Engineer: The target is a DsrE/DsrF-like family protein from Oceanithermus: MELTVVVLADTDTHADLGRLANALETAADAAAAGAELELVFDGAATRWVARLEDPDHKHHALWRDLKPRSGVCVYCARAFGVLAQVRRAGVRLLDERRGHPSLYRRLARGAVVLTF

The starting design is a 91-residue minibinder: QRRENAGERLARALEGLGSVSRNPEPARRAIRAALDNVEDVDDVENVLDVVEFHDPSLSRGFGDAYRDALERYGSESPELAARLRRLIAAQ

Predicted complex (target, then binder):
Amino acid sequence: MELTVVVLADTDTHADLGRLANALETAADAAAAGAELELVFDGAATRWVARLEDPDHKHHALWRDLKPRSGVCVYCARAFGVLAQVRRAGVRLLDERRGHPSLYRRLARGAVVLTF
Amino acid sequence: QRRENAGERLARALEGLGSVSRNPEPARRAIRAALDNVEDVDDVENVLDVVEFHDPSLSRGFGDAYRDALERYGSESPELAARLRRLIAAQ
């Protein structure tokens, strides 16, 4: 099964943290089950990368394990002022259509796409 | 929680102004403040990205800040130095 988990949640509120946590746990569950998993940070969620890179962040270990399967929207990382930190993190940068990942191409090839 | 970097702070400030403002001065003040408070190469790069995203025409009028950033940080990043020189030339 091909699964793309997309994080859209911002970083400001407890609700935002809850959405991130559920996205990471869904991704980890799918990876452990042997799914072809991709984790994508888009929109305001591009702010999460620098926070998750902090070893003291409560979700750091889970992020570290998922990072090799992750990508970040280039357009939004620029728009939200975090591209330099995303590059230093070494996460794959996604620019498939006008600076964005193409969620449609993933759907067209048969992936399930979930947004959090 | 870690402090937001200069680029993140600028992006939030410009979001707060919304799309209905026709007066560019609040945006220009936010950009001036961001440029004046950059602390490293990454801050400069992020702030420039946010300005370009929000409205590239607002990049003019900050030649003094670009020269200061070039002097302080240009030796750390040839790419940033080149970007700053292009901005300075376009003033």

What does the site look like?

Analyst: All structures and outcomes here are computed predictions, with no experimental measurements behind them. The site is mostly helical. The target's Tyr75, Ala79, Phe80 and Val82 offer nonpolar surface around a loop residue, Gly81, while its Arg47, Arg51, Arg78 and Arg88 supply positive charge.

On the binder's first helix, Ala11 rests against target Phe80, and Glu8, Arg12 and Glu15 form salt bridges. Its third helix presents Asp42, Asn46, Asp49 and Phe53 to the target stretch from Tyr75 to Arg88. Each trial mutates the parent sequence, meaning the best binder so far.

Engineer: Does Arg60Leu leave the binder's affinity intact?

Analyst: Yes, predicted affinity is essentially intact. Neither side chain at this loop position keeps any contact with the target, so losing the charge probably matters little. A tie leaves the parent sequence unchanged.

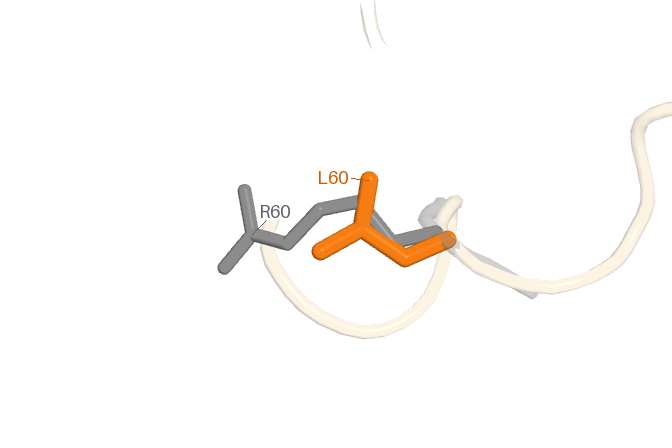
Arg60Leu, with no target residue near enough to draw; close-ups show the old side chain in gray, the new in orange and any target residues in blue. Throughout, dashed lines are the polar contacts of just the one model drawn; a bond that most other predictions lack is treated as absent in the text.

Engineer: Does the variant with Arg2Asn, Glu4Tyr and Asn46Leu still hold onto the target as well as before?

Analyst: No, it is predicted to hold on far less well. Binder Asn46 hydrogen-bonds to target Gln85 and to the backbone of Gly81, Leu83 and Ala84. Leucine fits against that stretch but has no polar group to make those bonds. In the binder's opening loop, Tyr4 replaces a salt bridge to target Arg51 with a hydrogen bond, and position 2 loses only a glancing contact. The missing Asn46 bonds are a plausible cause, though the trial doesn't isolate them.

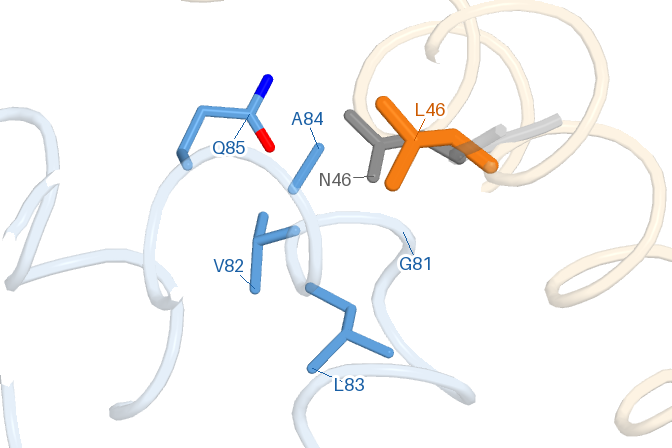
Asn46Leu beside target residues Gly81 through Gln85.

Engineer: Is Glu45Met likely to strengthen binding?

Analyst: No, it is predicted to be neutral. Glu45, on the binder's third helix, only grazes target Ala84, and methionine finds no lasting contact, so its nonpolar side chain apparently goes unused.

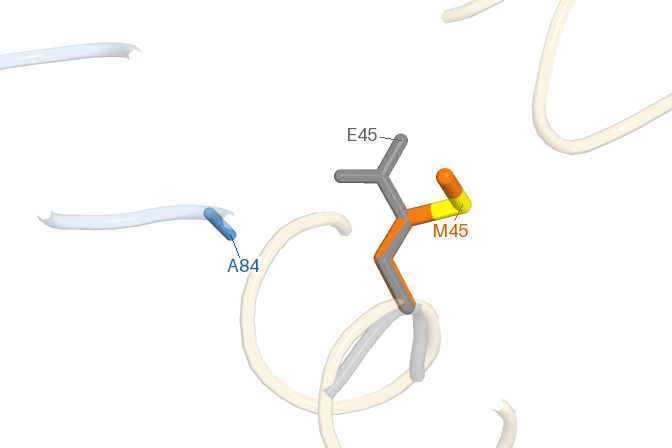
Glu45Met near target Ala84.

Engineer: Do Asp49Gln, Val50Met and Phe53Tyr together leave affinity intact?

Analyst: No, predicted affinity drops sharply. All three sit on the binder's third helix. Asp49 lies against target Arg78, which glutamine only brushes. Met50 settles onto target Ala79 and Gly81, and Tyr53 keeps the old ring's contacts with target Tyr75 and Ala79. Binder Asn5 also loses its hydrogen bond to target Gln85. Lost negative charge or added bulk could each be responsible.

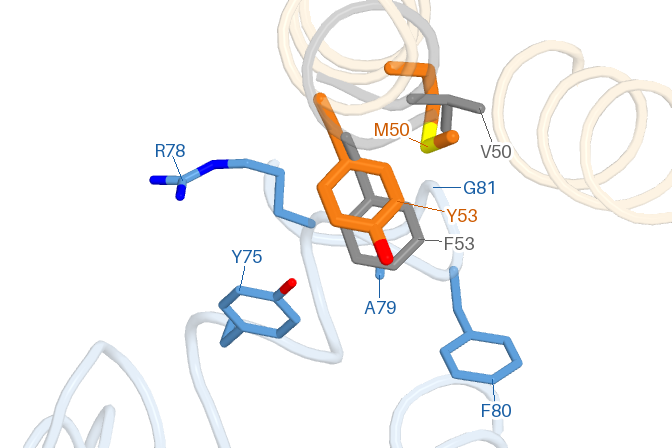
Phe53Tyr and Val50Met with target Tyr75 and Arg78 through Gly81.

Engineer: Does the Gln1His variant hold on as well as the parent sequence?

Analyst: Yes, about as well in the prediction. Neither residue engages the target from this end of the binder.

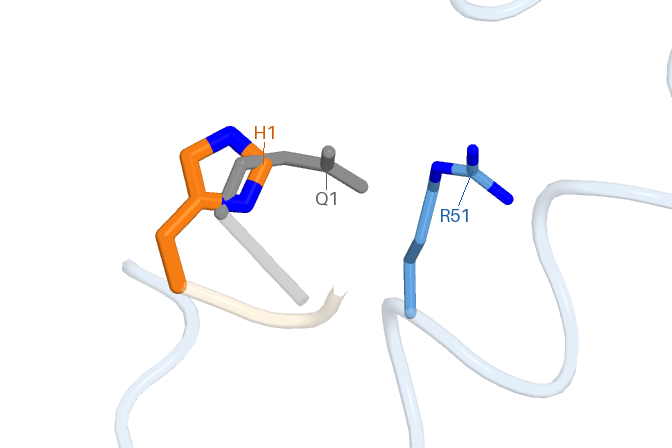
Gln1His with target Arg51.

Engineer: Is Asp49Gly likely to strengthen binding?

Analyst: No, it is expected to weaken it greatly. Without a side chain, binder position 49 gives up nearly all contact with target Arg78, and the bond from binder Asn5 to target Gln85 disappears. A new salt bridge from binder Glu45 to target Arg87 doesn't make up the difference. An acid probably suits the neighboring arginine, and glycine may also loosen the helix.

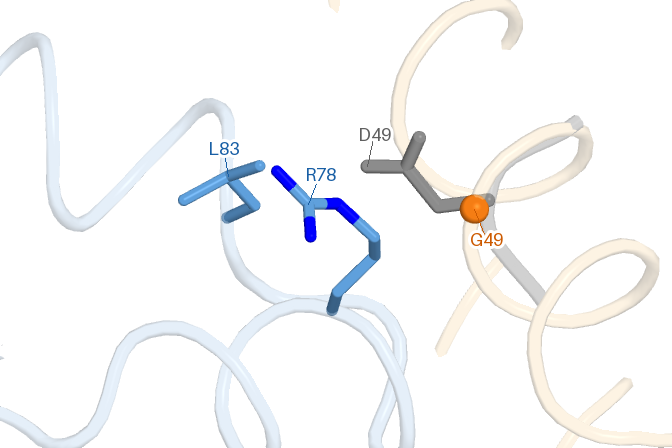
Asp49Gly with target Arg78 and Leu83.

Engineer: Does Arg12Lys leave affinity intact?

Analyst: Yes, computed affinity is about the same. Arg12, on the binder's first helix, forms salt bridges with target Asp10 and Asp12. Lysine keeps the positive charge, the Asp12 bridge and the contact with target Arg47, which suggests the Asp10 bridge is dispensable.

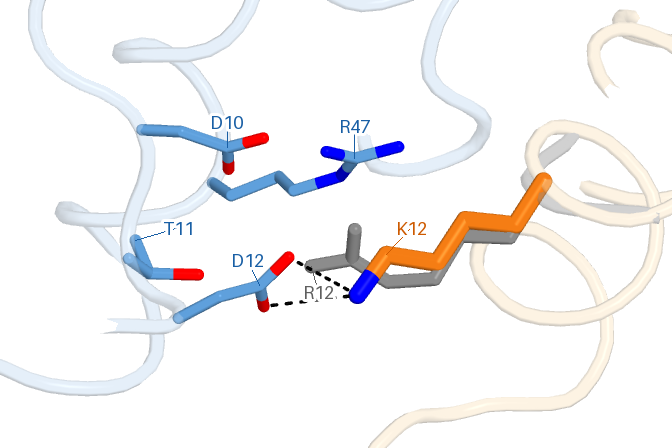
Arg12Lys with target Asp10, Thr11, Asp12 and Arg47.

Engineer: With Glu4Asp, Gly7His and Val50Thr, does the binder still hold on as well?

Analyst: No, its predicted hold is far weaker. The variant has no reliable placement on the target, so its contacts can't explain the result. In the parent sequence, Glu4 pairs with target Arg51, while Gly7 on the first helix and Val50 on the third both skim target Phe80 and Gly81. Histidine might crowd that spot, but this is conjecture.

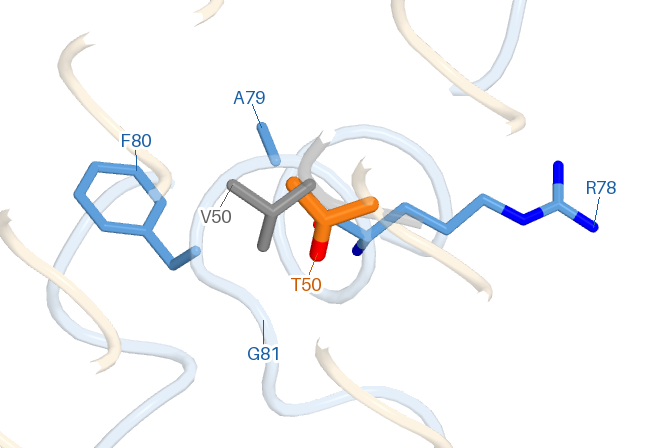
Val50Thr with target residues Arg78 through Gly81.

Engineer: Are Gly7Asp, Glu8Lys and Asn46His likely to strengthen binding?

Analyst: No, they are predicted to weaken it severely. Again the bound arrangement is too uncertain to read. Lysine reverses the charge of binder Glu8, which pairs with target Arg51, and histidine may not reproduce the hydrogen bonds of binder Asn46. Either could hurt, as could adding a side chain at position 7.

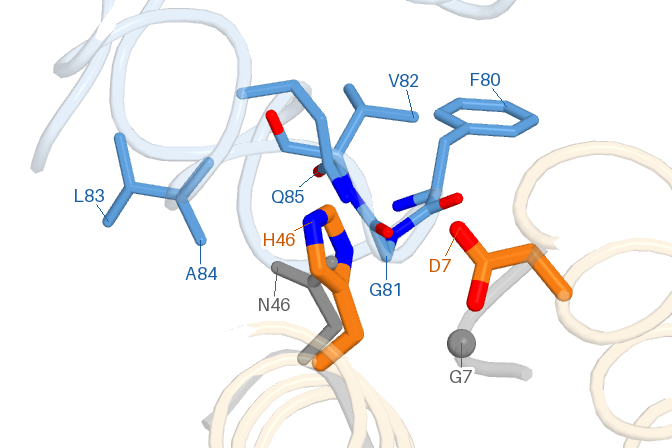
Asn46His and Gly7Asp, with the variant laid onto the parent's pose, beside target Phe80 through Gln85.

Engineer: Is affinity intact after Ala11Leu, Glu45Lys and Phe53Trp?

Analyst: No, modelled affinity drops. Binder Leu11 still meets target Phe80, Trp53 still meets target Tyr75 and Ala79, and Lys45 now leans on target Ala84. Elsewhere, binder Glu4 and Glu8 gain salt bridges to target Arg47, while binder Arg12 loses its bridge to target Asp10. These contacts don't clearly explain the decline, although the larger side chains may fit less comfortably.

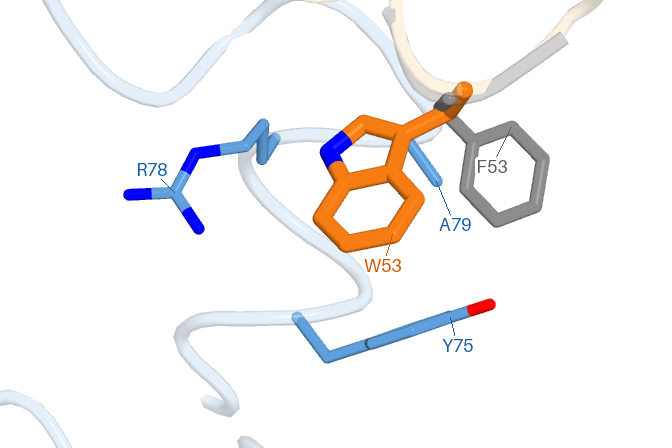
Phe53Trp with target Tyr75, Arg78 and Ala79.

Engineer: Does the variant with Asp49Gln alone hold on as well as before?

Analyst: No, it is expected to hold on far less well. The side chain leaves target Arg78 for Leu83, and binder Asp42 no longer lies against target Arg88. Glutamine is comfortable in helices, so a looser helix is an unlikely explanation here. It shares with glycine the loss of negative charge, which points to the acid as the useful feature. This mutation could also account for the earlier trial that includes it.

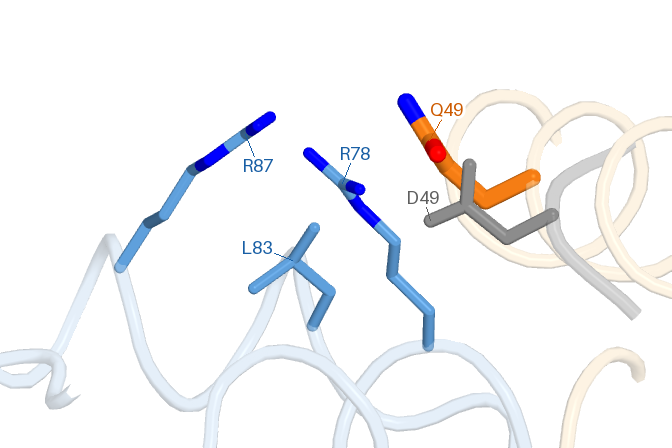
Asp49Gln with target Arg78, Leu83 and Arg87.

Engineer: Is Asp55Ser likely to strengthen binding?

Analyst: No, the prediction is roughly neutral. This binder loop position has no persistent partner on the target as either aspartate or serine.

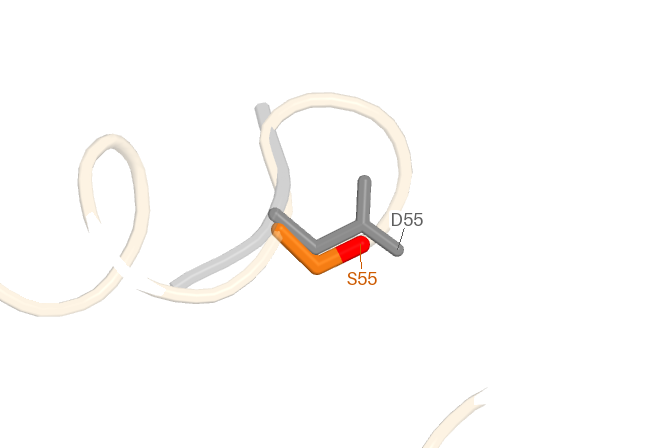
Asp55Ser, with no target residue close enough to show.

Engineer: Do Gly7Thr, Asp42Leu and Phe53Trp leave affinity intact?

Analyst: No, predicted affinity falls a long way. On the binder's third helix, Leu42 touches target Ala84 and Arg87 but cannot keep the aspartate's salt bridge to Arg88. Binder Thr7 gains a hydrogen bond to the backbone of target Gly81, while binder Asn46 loses its own. Binder Trp53 adds a hydrogen bond to target Tyr75. The new bonds seem a poor exchange for the old interactions, but no single mutation can be blamed.

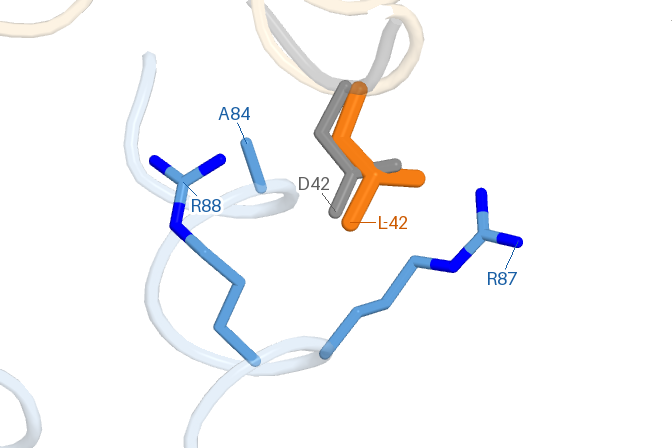
Asp42Leu, with the old binder laid onto the new pose, beside target Ala84, Arg87 and Arg88.

Engineer: Does the variant with Gln1Asn, Arg2Leu and Glu15Phe still hold on as well?

Analyst: Yes, and it is predicted to hold even better, so it becomes the parent sequence with all three mutations. Position 15, on the binder's first helix, trades a salt bridge with target Arg47 for an aromatic ring against target Ala79 and Phe80. Binder Asn1 and Leu2 make no stable target contact, so covering that nonpolar patch is the likeliest reason, though Glu15Phe isn't isolated. Binder Glu4 and Glu8 now pair with Arg47, but they also do so in some poorer variants.

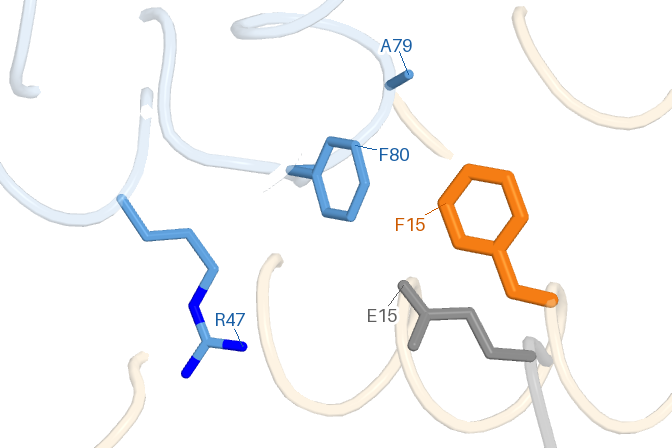
Glu15Phe with target Arg47, Ala79 and Phe80.

Engineer: Is Phe53Val likely to strengthen binding?

Analyst: Yes, predicted binding improves, and the mutation joins the parent sequence. Valine keeps the contacts with target Tyr75 and Ala79 and adds Arg78. Binder Asp49 and Glu52 now form salt bridges with that arginine, and binder His54 hydrogen-bonds to the backbone of target Ala79. The smaller side chain probably lets the third helix settle closer. That fits the poorer results with tyrosine and tryptophan here, although both come with other mutations.

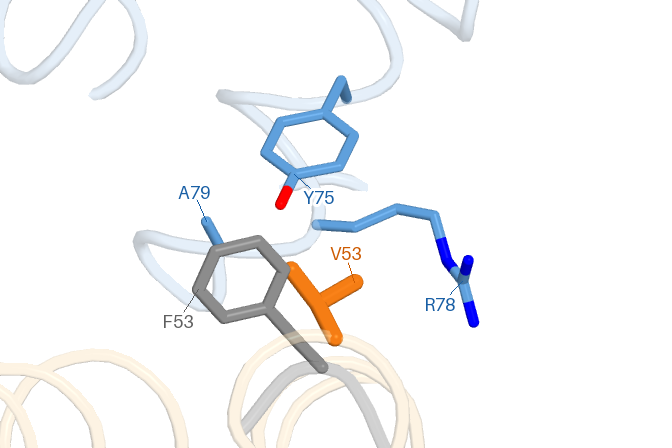
Phe53Val with target Tyr75, Arg78 and Ala79.

Engineer: Do Gly7Leu, Glu8Gln and Asn46Ser leave affinity intact?

Analyst: No, computed affinity drops steeply. Binder Ser46 touches target Gly81 but makes none of the asparagine's hydrogen bonds. Binder Gln8 loses the salt bridges to target Arg47 and Arg51, along with the Val82 contact. Binder Leu7 only grazes Gly81, and binder Ala11 comes off target Phe80. Staying polar seems insufficient at positions 8 and 46, though the bulk at 7 may share the blame.

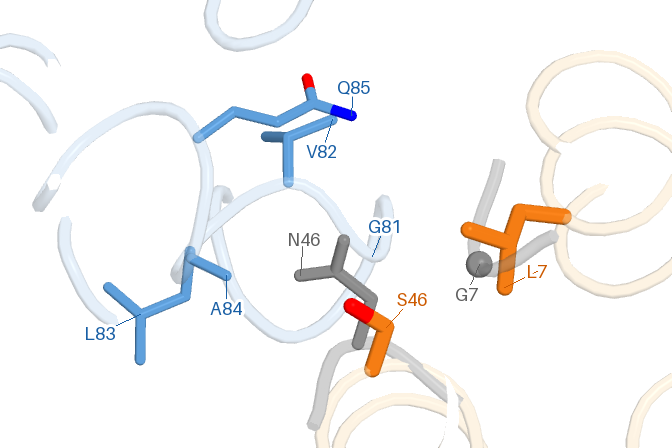
Asn46Ser and Gly7Leu with target residues Gly81 through Gln85.

Engineer: Does the Val41Ala variant still hold on as well?

Analyst: Yes, about as well by prediction. Although it lies on the binder's third helix, position 41 stays out of the interface with either side chain. The parent sequence keeps valine.

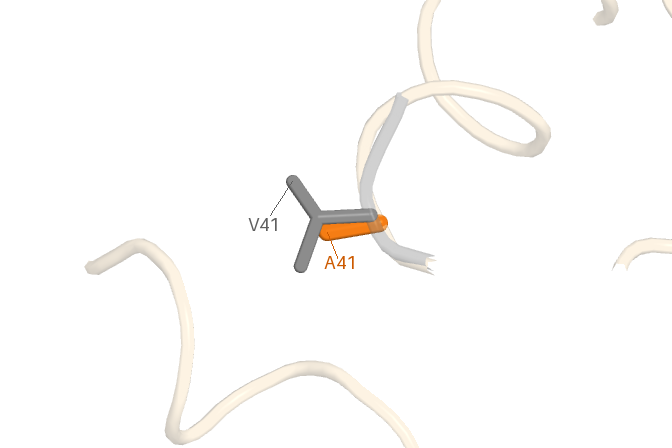
Val41Ala, with no target residue within drawing range.

Engineer: Which design comes out best overall?

Analyst: The one carrying Gln1Asn, Arg2Leu, Glu15Phe and Phe53Val. It is predicted to be far better than the start, and its interface is modelled with confidence: NLRENAGERLARALFGLGSVSRNPEPARRAIRAALDNVEDVDDVENVLDVVEVHDPSLSRGFGDAYRDALERYGSESPELAARLRRLIAAQ

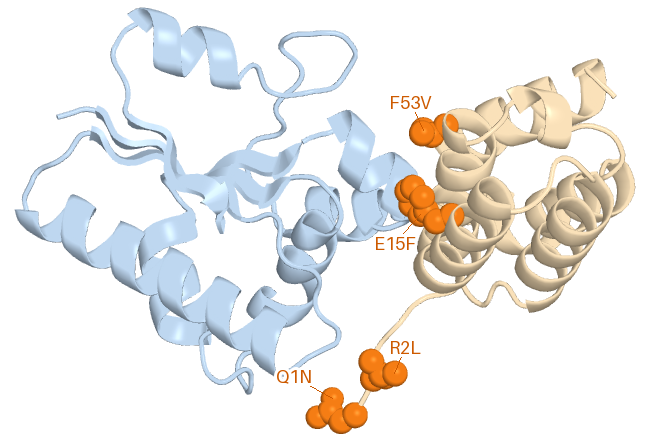
The final complex, with the target in pale blue, the binder in pale orange and the side chains that differ from the start as orange spheres.

Engineer: So what does this target want from a binder?

Analyst: The predictions favor nonpolar side chains of suitable size over the target's Tyr75, Ala79 and Phe80, with acids facing its arginines. The clearest evidence, from single mutations, supports a compact valine at binder position 53 and an aspartate at 49, both beside target Arg78.

Combined mutations give less direct support for phenylalanine at binder position 15, asparagine at 46 to bond with the target backbone around Gly81, glutamate at 8 for target Arg47 and Arg51, and aspartate at 42 for target Arg88. Binder position 12 accepts arginine or lysine opposite target Asp12, and positions 1, 41, 45, 55 and 60 tolerate the single mutations tried.

The predictions argue against removing the acid at binder position 49 and, more tentatively, against losing the acids at 8 and 42, replacing Asn46, enlarging Gly7 or Ala11, or putting a still bulkier ring at 53.